The target is a nuclear transport factor 2 family protein from Mycobacteriales, possibly just one domain of it. The binding site is made mostly of helices, with contributions from loops and strands, and the binder is a largely helical minibinder of 86 residues.

Target sequence: MTANKPADSGDARRIGLAFFAALRERRFNDAFSLLDDDGTHWGGSFPYREHPLAGFKAKLRMVEQGIHDTPMDFTVVNCIGEGDQVVLELRNEGKLVDGRPYEMVYCFILRVGDGRIISMREYADTAYSRDIRPELYSKQSPVYRGLNEQGLTASTFDDLD

Starting binder sequence: MSRKESYLEMFKDMNKFLKSMVDEMNDSDLKEAFLEILEFYDKLEEEGGPSSKELKELFELMMDFLEKMQEEHGDDGDVLDFFFRF

A model of the two together, with the target as the first chain:
């Protein structure tokens, strides 16, 4: 069984699988430890523009804090490693906080260096993303109102001390 | 990690991302608005971290900035897609 995995990618496959397993189990600190904050993320939208992985990490913190209600119910459909890269085909099948089903598909292309993810290219169903949560993408609901509808408001900070 | 510390770490990571986006844009007004956020954040770090009132002020500055970015550059939804798709 283990003797038949590709010769070129054991570390990348292990790290990629561990990352999404940690997210599924809501072990966010374990998942964060696998990210190189100075690595790169591209989120599948034009224009092609890579940003620090710290931005993706910020999105995960929003999920951890209940601000972003995307579920973390990942199922690995396919895991293909080559060299320091892994391609993960995933499903994310859960519910939003208001009970609407969430059924997203992804293809993540990760590069690994020194035991950490240093590059992440994320392909997802962008049409579905807009269809399932149109309130976030309405021209009458700019980014500010969209964040408020996810529950992050100025009053969130009233009780921190 | 306290909730306060967790929010501050979130803003730190968000600022790093937003700096990357703003640096790629050719919009001097937006760049200047973002500089205000960075200067406020730097002040908070120098003084040993924010009070709850200062975190609320940082949040309000961030929301004003994101609204400006959306109004001027958000017709294709790039910023919203990046933050909310996952």
């Amino acid at each position: 069984m283990t003797a038949n995995k590709p010769a070129d990618s054991g570390d990348a496959r292990r790290i990629g699988l561990a990352f999404f397993a940690a997210l599924r189990e809501r072990r966010f600190n374990d998942a964060f430890s696998l990210l190189d904050d100075d690595g790169t993320h591209w989120g599948g939208s034009f224009p092609y523009r890579e940003h620090p992985l710290a931005g993706f990490k910020a999105k995960l913190r929003m999920v951890e804090q209940g601000i972003h209600d995307t579920p973390m119910d990942f199922t690995v459909v396919n895991c293909i490693g080559e060299g320091d890269q892994v391609v993960l085909e995933l499903r994310n099948e859960g519910k939003l906080v208001d009970g609407r089903p969430y059924e997203m598909v992804y293809c993540f292309i990760l590069r690994v260096g020194d035991g950490r993810i240093i590059s992440m290219r994320e392909y997802a169903d962008t049409a579905y993303s807009r269809d399932i949560r149109p309130e976030l993408y309405s021209k009458q609901s700019p980014v500010y109102r969209g964040l408020n509808e996810q529950g992050l408001t100025a009053s969130t900070f009233d009780d921190l001390d | 990690m306290s909730r306060k510390e967790s929010y501050l770490e979130m803003f730190k990571d968000m600022n790093k991302f937003l700096k990357s986006m703003v640096d790629e844009m050719n919009d001097s007004d937006l760049k200047e608005a973002f500089l205000e956020i960075l200067e406020f954040y730097d002040k908070l770090e120098e003084e040993g971290g924010p009070s709850s009132k200062e975190l609320k002020e940082l949040f309000e500055l961030m929301m004003d900035f994101l609204e400006k970015m959306q109004e001027e550059h958000g017709d294709d939804g790039d910023v919203l897609d990046f933050f909310f798709r996952f």

All structures and binding changes here come from computer prediction, not laboratory measurement. Each variant is built on the running best and compared with it. Mutations are always in the binder, and target residues are labelled as such.

## Variant 1

How does E24R/M63I/L66A affect the predicted favourability of binding?

Result: It goes down. In helix 3, M63 packs against target Y144 and L147, but isoleucine reaches only Y144, and A66 gives up leucine's contact with target V143. R24 places a positive charge against target R49, which loses its salt bridge to binder D78. Thinner packing and charge repulsion may both contribute.

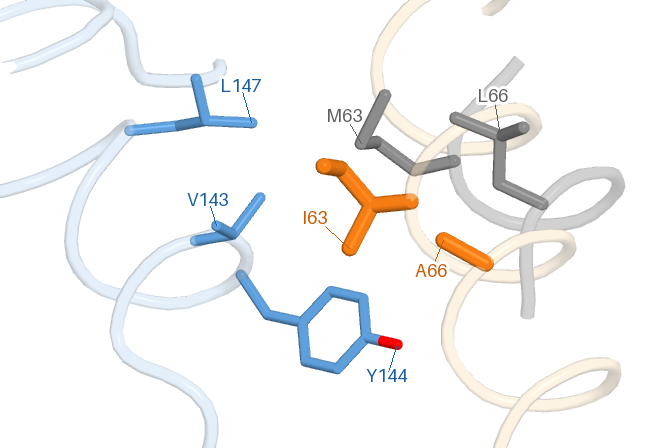
M63I and L66A beside target V143, Y144 and L147, with old side chains gray, new ones orange and target residues blue. Throughout, dashed lines are the polar contacts of just the one model drawn; the text counts only contacts that most of the models share.

## Variant 2

Would you expect R3H/S20A/L55M to loosen the binder's hold?

Result: Yes, the modelled hold loosens. In helix 1, H3 trades packing on target L160 for a hydrogen bond to target Q65, while A20 lacks the hydroxyl that bonded to target H51. M55 keeps target F157 and adds L160, but the gains apparently fall short of the losses.

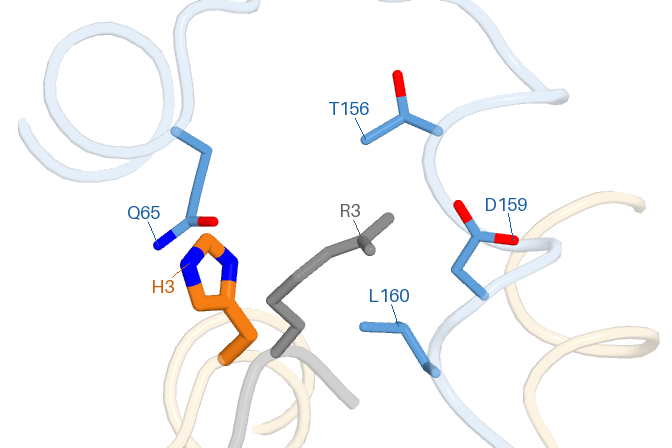
R3H with target Q65, T156, D159 and L160.

## Variant 3

Is K56Y/E67V/G77W predicted to be better, worse or a tie?

Result: Better. In helix 3, K56 packs on target F157 and pairs with target D158. Tyrosine gives up that salt bridge but spreads across target L152, T153, A154 and F157, a largely nonpolar surface that plausibly suits a ring. V67 rests on target Y144, which glutamate only grazed, while loop residue W77 hardly meets the target. All three mutations carry forward.

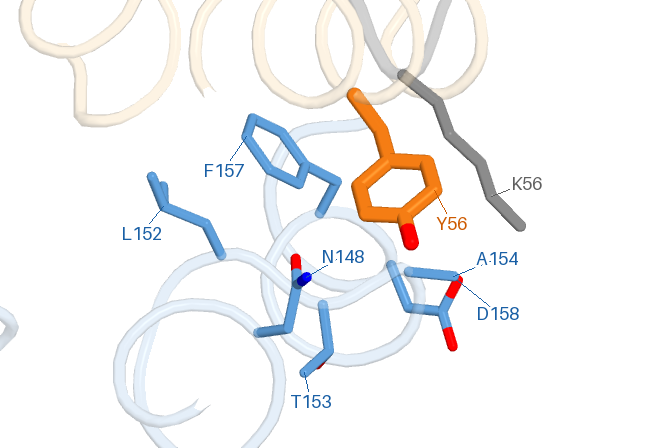
K56Y with target L152, T153, A154, F157 and D158.

## Variant 4

Would R3L/M10W/L80D outcompete the running best?

Result: No, it is predicted to lose. M10, in helix 1, lies against target A58, R61, M62 and I67. Tryptophan misses I67, perhaps because a rigid ring fits less readily than a flexible chain. L3 cannot keep arginine's hydrogen bond to target Q65. D80 gains a salt bridge to target R130, without rescuing the variant.

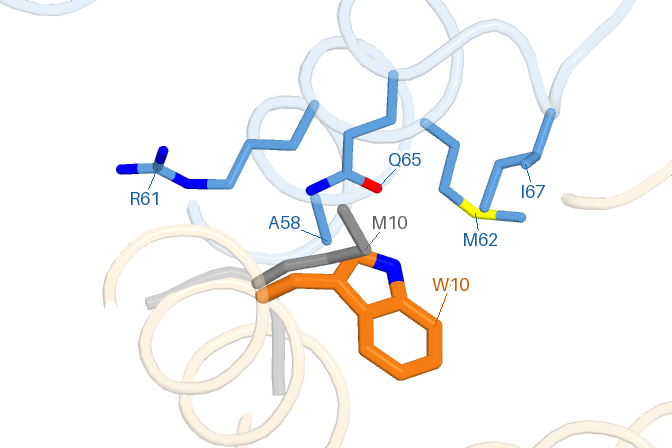
M10W with target A58, R61, M62 and I67.

## Variant 5

How would predicted binding shift with Y7I/D13S/M63I?

Result: It would probably not shift. In helix 1, I7 keeps target Q65 and F157, exchanging target I67 and L152 for L160. S13 drops the salt bridge to target R61, and I63 leaves target Y144 and L147. Either those contacts are dispensable or the changes offset one another. The running best stays.

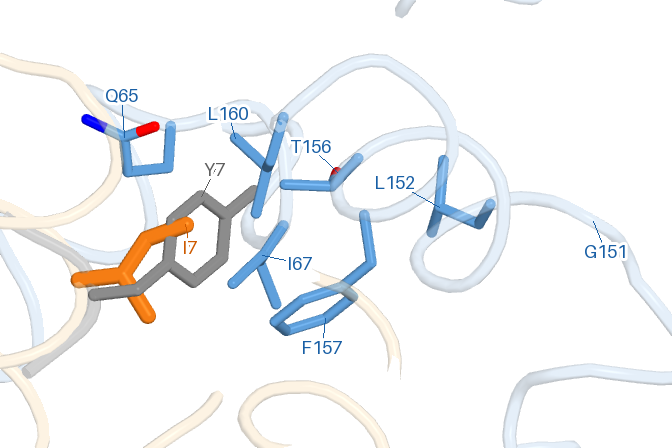
Y7I with target Q65, I67, L152, F157 and L160.

## Variant 6

True or false: does D13L/M14R/F82A weaken predicted binding?

Result: True, and by a large margin. The binder can no longer be placed reliably, so its new contacts are unknown. Beforehand, D13 pairs with target R61, M14 rests on target M62, and F82 on target S45. Variant 5 tolerates losing that salt bridge, so a charge forced into M14's nonpolar contact or the loss of the F82 ring seems a likelier cause.

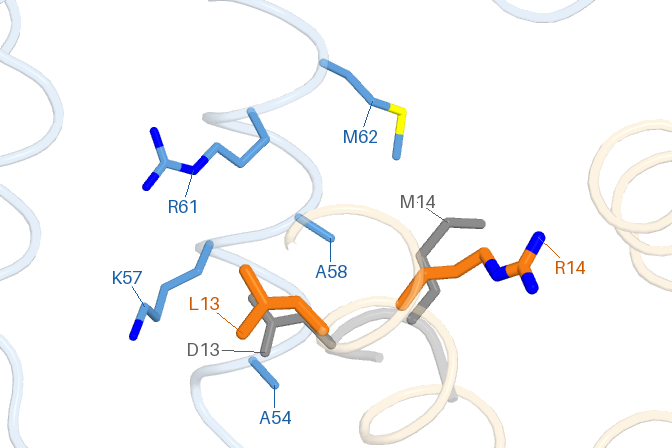
D13L and M14R with target A54, K57, A58, R61 and M62.

## Variant 7

What does Y7I/S52G/F82Y do to the predicted favourability of binding?

Result: It goes up. F82, in helix 4, touches only target S45. Tyrosine packs on target H41 and G55 and hydrogen-bonds to target H41 and the F56 backbone, while its own backbone bonds to target K59. The added hydroxyl plausibly anchors the ring among polar partners, though no variant tests it alone. I7 repeats its contacts from variant 5, and G52 keeps just a backbone bond to target D161. All three carry forward.

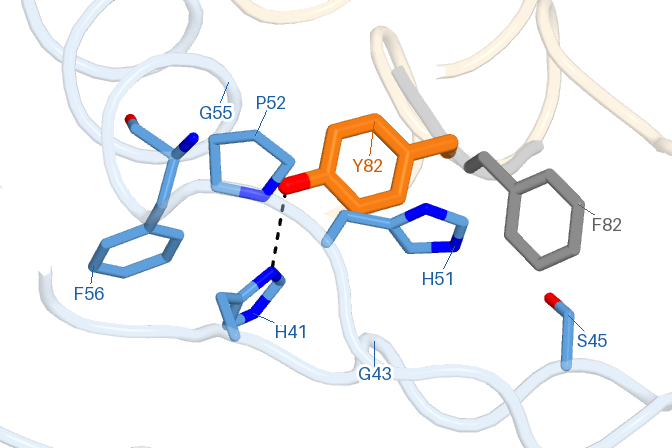
F82Y with target H41, S45, G55 and F56.

## Variant 8

Would you expect K4Y/M10Y/D81E to loosen the hold?

Result: Yes, it is predicted to loosen greatly. Y4 forfeits lysine's salt bridge to target D161 and only skims target L160. Y10, like tryptophan earlier, misses target I67. E81 preserves aspartate's contacts with target S45, R130 and Y137, so the visible losses point toward helix 1.

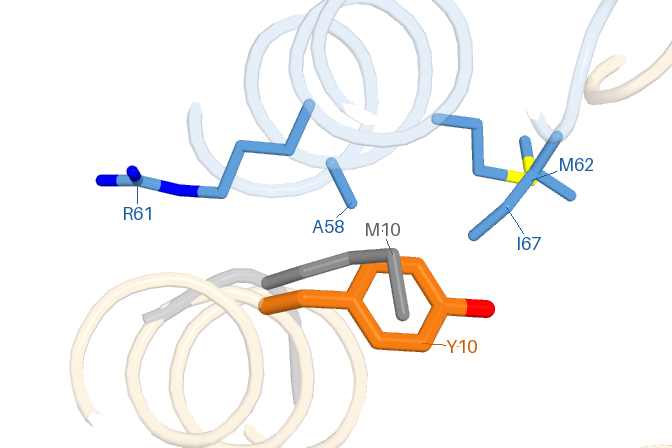
M10Y with target A58, R61, M62 and I67.

## Variant 9

Which tag fits the prediction for L80M/F83Y/R85L: better, worse or tie?

Result: Worse, by a wide margin. Near the binder's C terminus, R85 hydrogen-bonds to target S45 and the G43 backbone and packs on target T126 and S129. Leucine has no polar tip and makes only glancing contacts, a likely source of harm. Y83 also loses packing on target G55 and M62, while M80 stays on target V143.

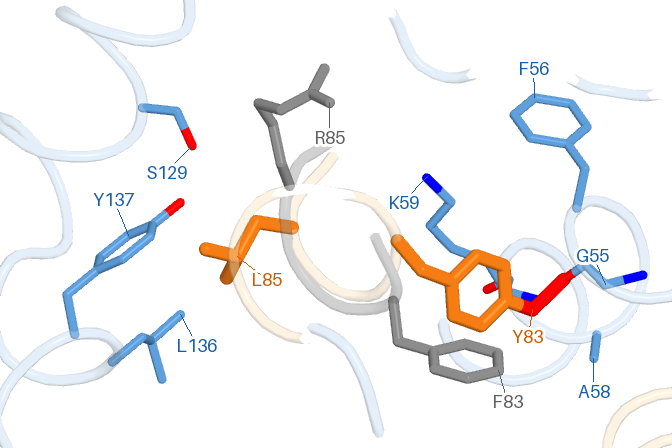
R85L and F83Y with target G55, K59, S129 and L136.

## Variant 10

Would F59M/D81S/R85E beat the running best in competition for the target?

Result: No, it is expected to lose heavily. E85 forms a salt bridge with target R130 but lacks arginine's bonds to target G43 and S45. S81 reduces its own salt bridge with R130 to a hydrogen bond and leaves target S45 and Y137. In helix 3, M59 trades target I67, T153 and F157 for N148 and L152. One new charge pair seems poor compensation.

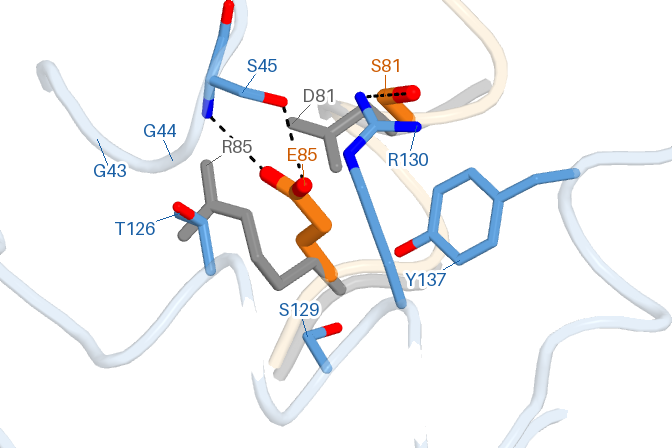
R85E and D81S with target G43, S45, S129, R130 and Y137.

## Variant 11

How would modelled binding shift if the binder took on M10A/E60D/R85F?

Result: It would likely weaken sharply. F85 keeps the packing on target T126 and S129 but cannot bond to target G43 or S45, suggesting that bulk alone does not replace arginine. There are other suspects too: A10 falls short of target M62 and I67, and the shorter D60 loses its hydrogen bond to target Y144.

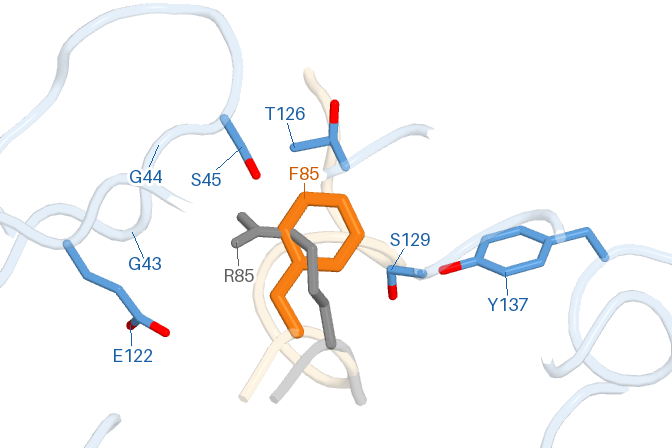
R85F with target G43, S45, T126 and S129.

## Variant 12

Is it true or false that Y56V/D64P/D76K makes a weaker binder in the model?

Result: True, much weaker. V56 touches target A154 and F157 but loses tyrosine's packing on target T153 and hydrogen bond to target N148. Positions 64 and 76 have little target contact before or after. However, proline lacks the backbone NH a helix needs, so P64 may distort helix 3.

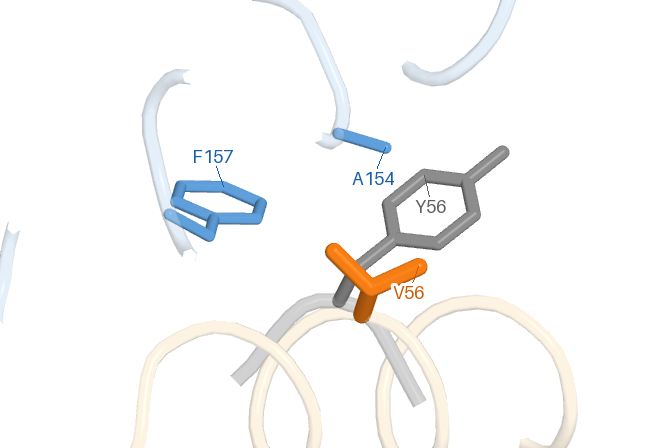
Y56V with target A154 and F157, the old binder laid onto the new pose.

## Variant 13

How is the computed favourability of binding affected by Y56K/W77G/F86I?

Result: It goes down. The terminal F86 sits in a pocket lined by target F56, K59, L60, M72, F74 and Y106. Isoleucine keeps the backbone bonds to target Y102 and Y106 but packs only on target K59, H68 and T70, probably underfilling the pocket. K56 retains just target F157, and position 77 has little contact either way.

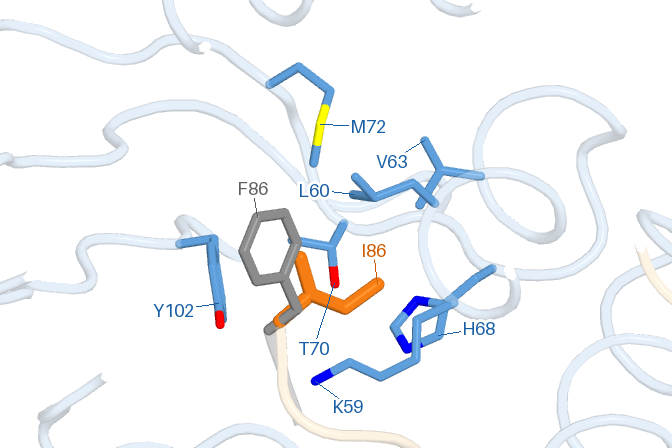
F86I with target K59, L60, H68, T70, M72 and Y102.

## Variant 14

Would you expect I7L/M63I/W77G to loosen the binder's grip?

Result: No, the predicted grip is about the same. L7 meets target Q65, F157 and L160 just as isoleucine does, and I63 stays on target Y144. Removing the W77 ring costs no steady contact, which suggests that it contributes little and that variant 13 suffers from its other mutations. The running best stays.

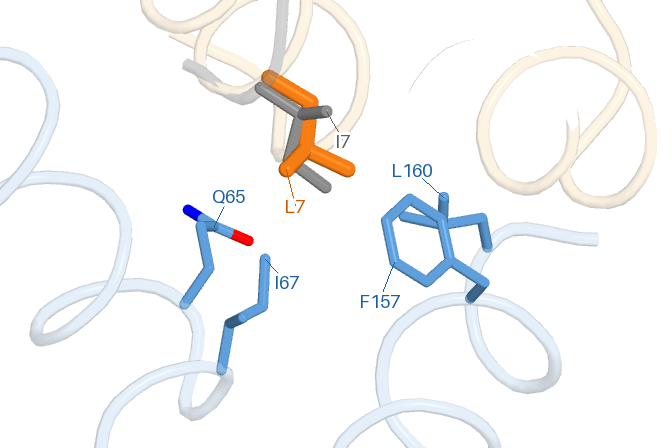
I7L with target Q65, F157 and L160.

## Variant 15

Does S6I/E24D/D78W come out better, worse or tied in the prediction?

Result: Far worse. In helix 1, S6 hydrogen-bonds to target R61, E64 and Q65, whereas isoleucine can only pack against R61 and Q65. W78 swaps a salt bridge with target R130 for packing on target F46 and P47. D24 still pairs with target R49. The whole binder shifts, perhaps because polar anchors are gone.

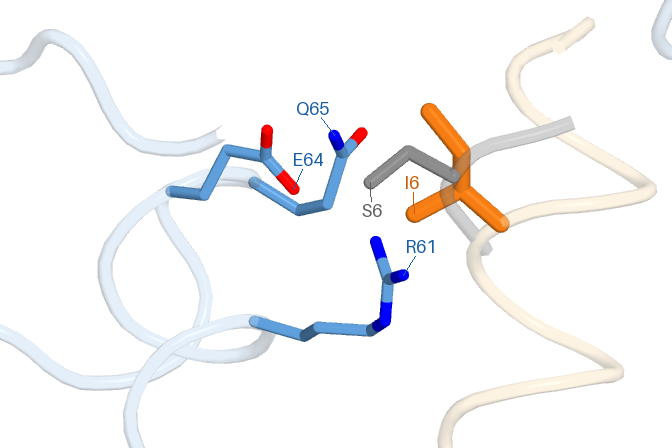
S6I with target R61, E64 and Q65.

## Variant 16

Would R3K/E24I/V67A outcompete the running best?

Result: Plausibly not; the prediction has them evenly matched. K3 merely brushes target Q65 and L160, which arginine engages. I24 replaces the salt bridge to target R49 with packing, and A67 still touches target P142. These positions appear fairly forgiving, and the running best stays.

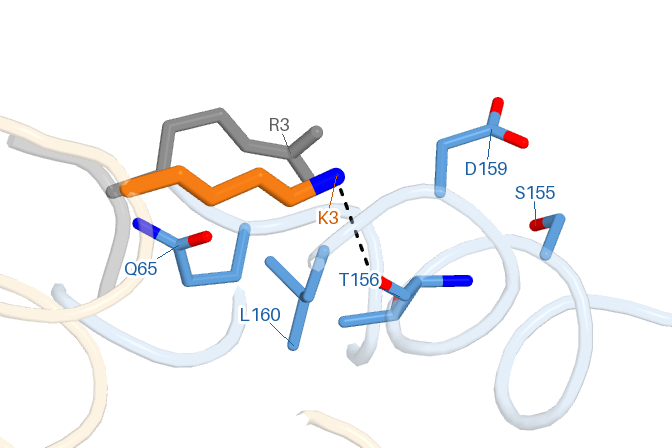
R3K with target Q65, T156 and L160.

## Variant 17

How would predicted binding respond to K53H/D78E/F86V?

Result: It would likely weaken a great deal. V86 exchanges phenylalanine's pocket contacts for target V63, H68 and T70, and loses the backbone bond to target Y106. As with isoleucine, a small branched side chain seems a poor substitute for the ring. E78 also loses the salt bridge to target R130 despite keeping its charge, while position 53 barely reaches target D161 in either form.

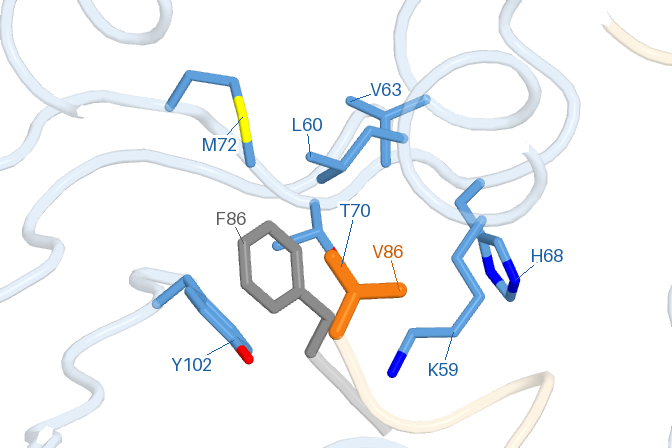
F86V with target K59, L60, V63, H68, T70 and M72.

## The overall best

Variant 7 is the best design, carrying Y7I/S52G/K56Y/E67V/G77W/F82Y relative to the start. It is predicted to bind far better than the starting binder, and its interface is modelled with confidence.

Its sequence: MSRKESILEMFKDMNKFLKSMVDEMNDSDLKEAFLEILEFYDKLEEEGGPSGKELYELFELMMDFLVKMQEEHGDDWDVLDYFFRF

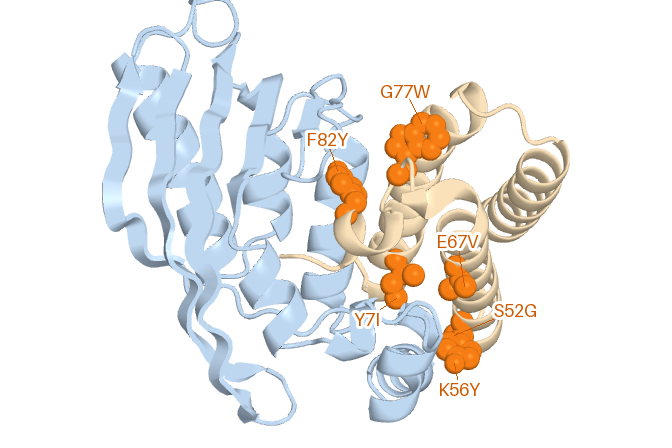
The whole final complex, with the target pale blue, the binder pale orange and side chains that differ from the start as orange spheres.

## What this target wants

Because mutations always come in groups, preferences at single positions are inferences. The predictions most consistently favor keeping the binder's C-terminal pair: arginine at 85 to hydrogen-bond with target G43 and S45, and phenylalanine at 86 to fill the pocket around target F56, L60, M72 and F74. Nearby, they favor tyrosine at 82 against target H41, and aspartates at 78 and 81 facing target R130.

In helix 1, they favor flexible methionines at 10 and 14 against target M62, serine at 6 among target R61, E64 and Q65, and lysine at 4 opposite target D161. In helix 3, they favor tyrosine at 56 and phenylalanine at 59 over target T153 and F157. Binder positions 7, 24, 63, 67 and 77 allow some variation.

The predictions disfavor variants that shrink residue 86, replace the arginine at 85, put a ring or alanine at 10, charge position 14, or place proline within helix 3. A new salt bridge does not appear to make up for lost close packing and hydrogen bonds at these positions.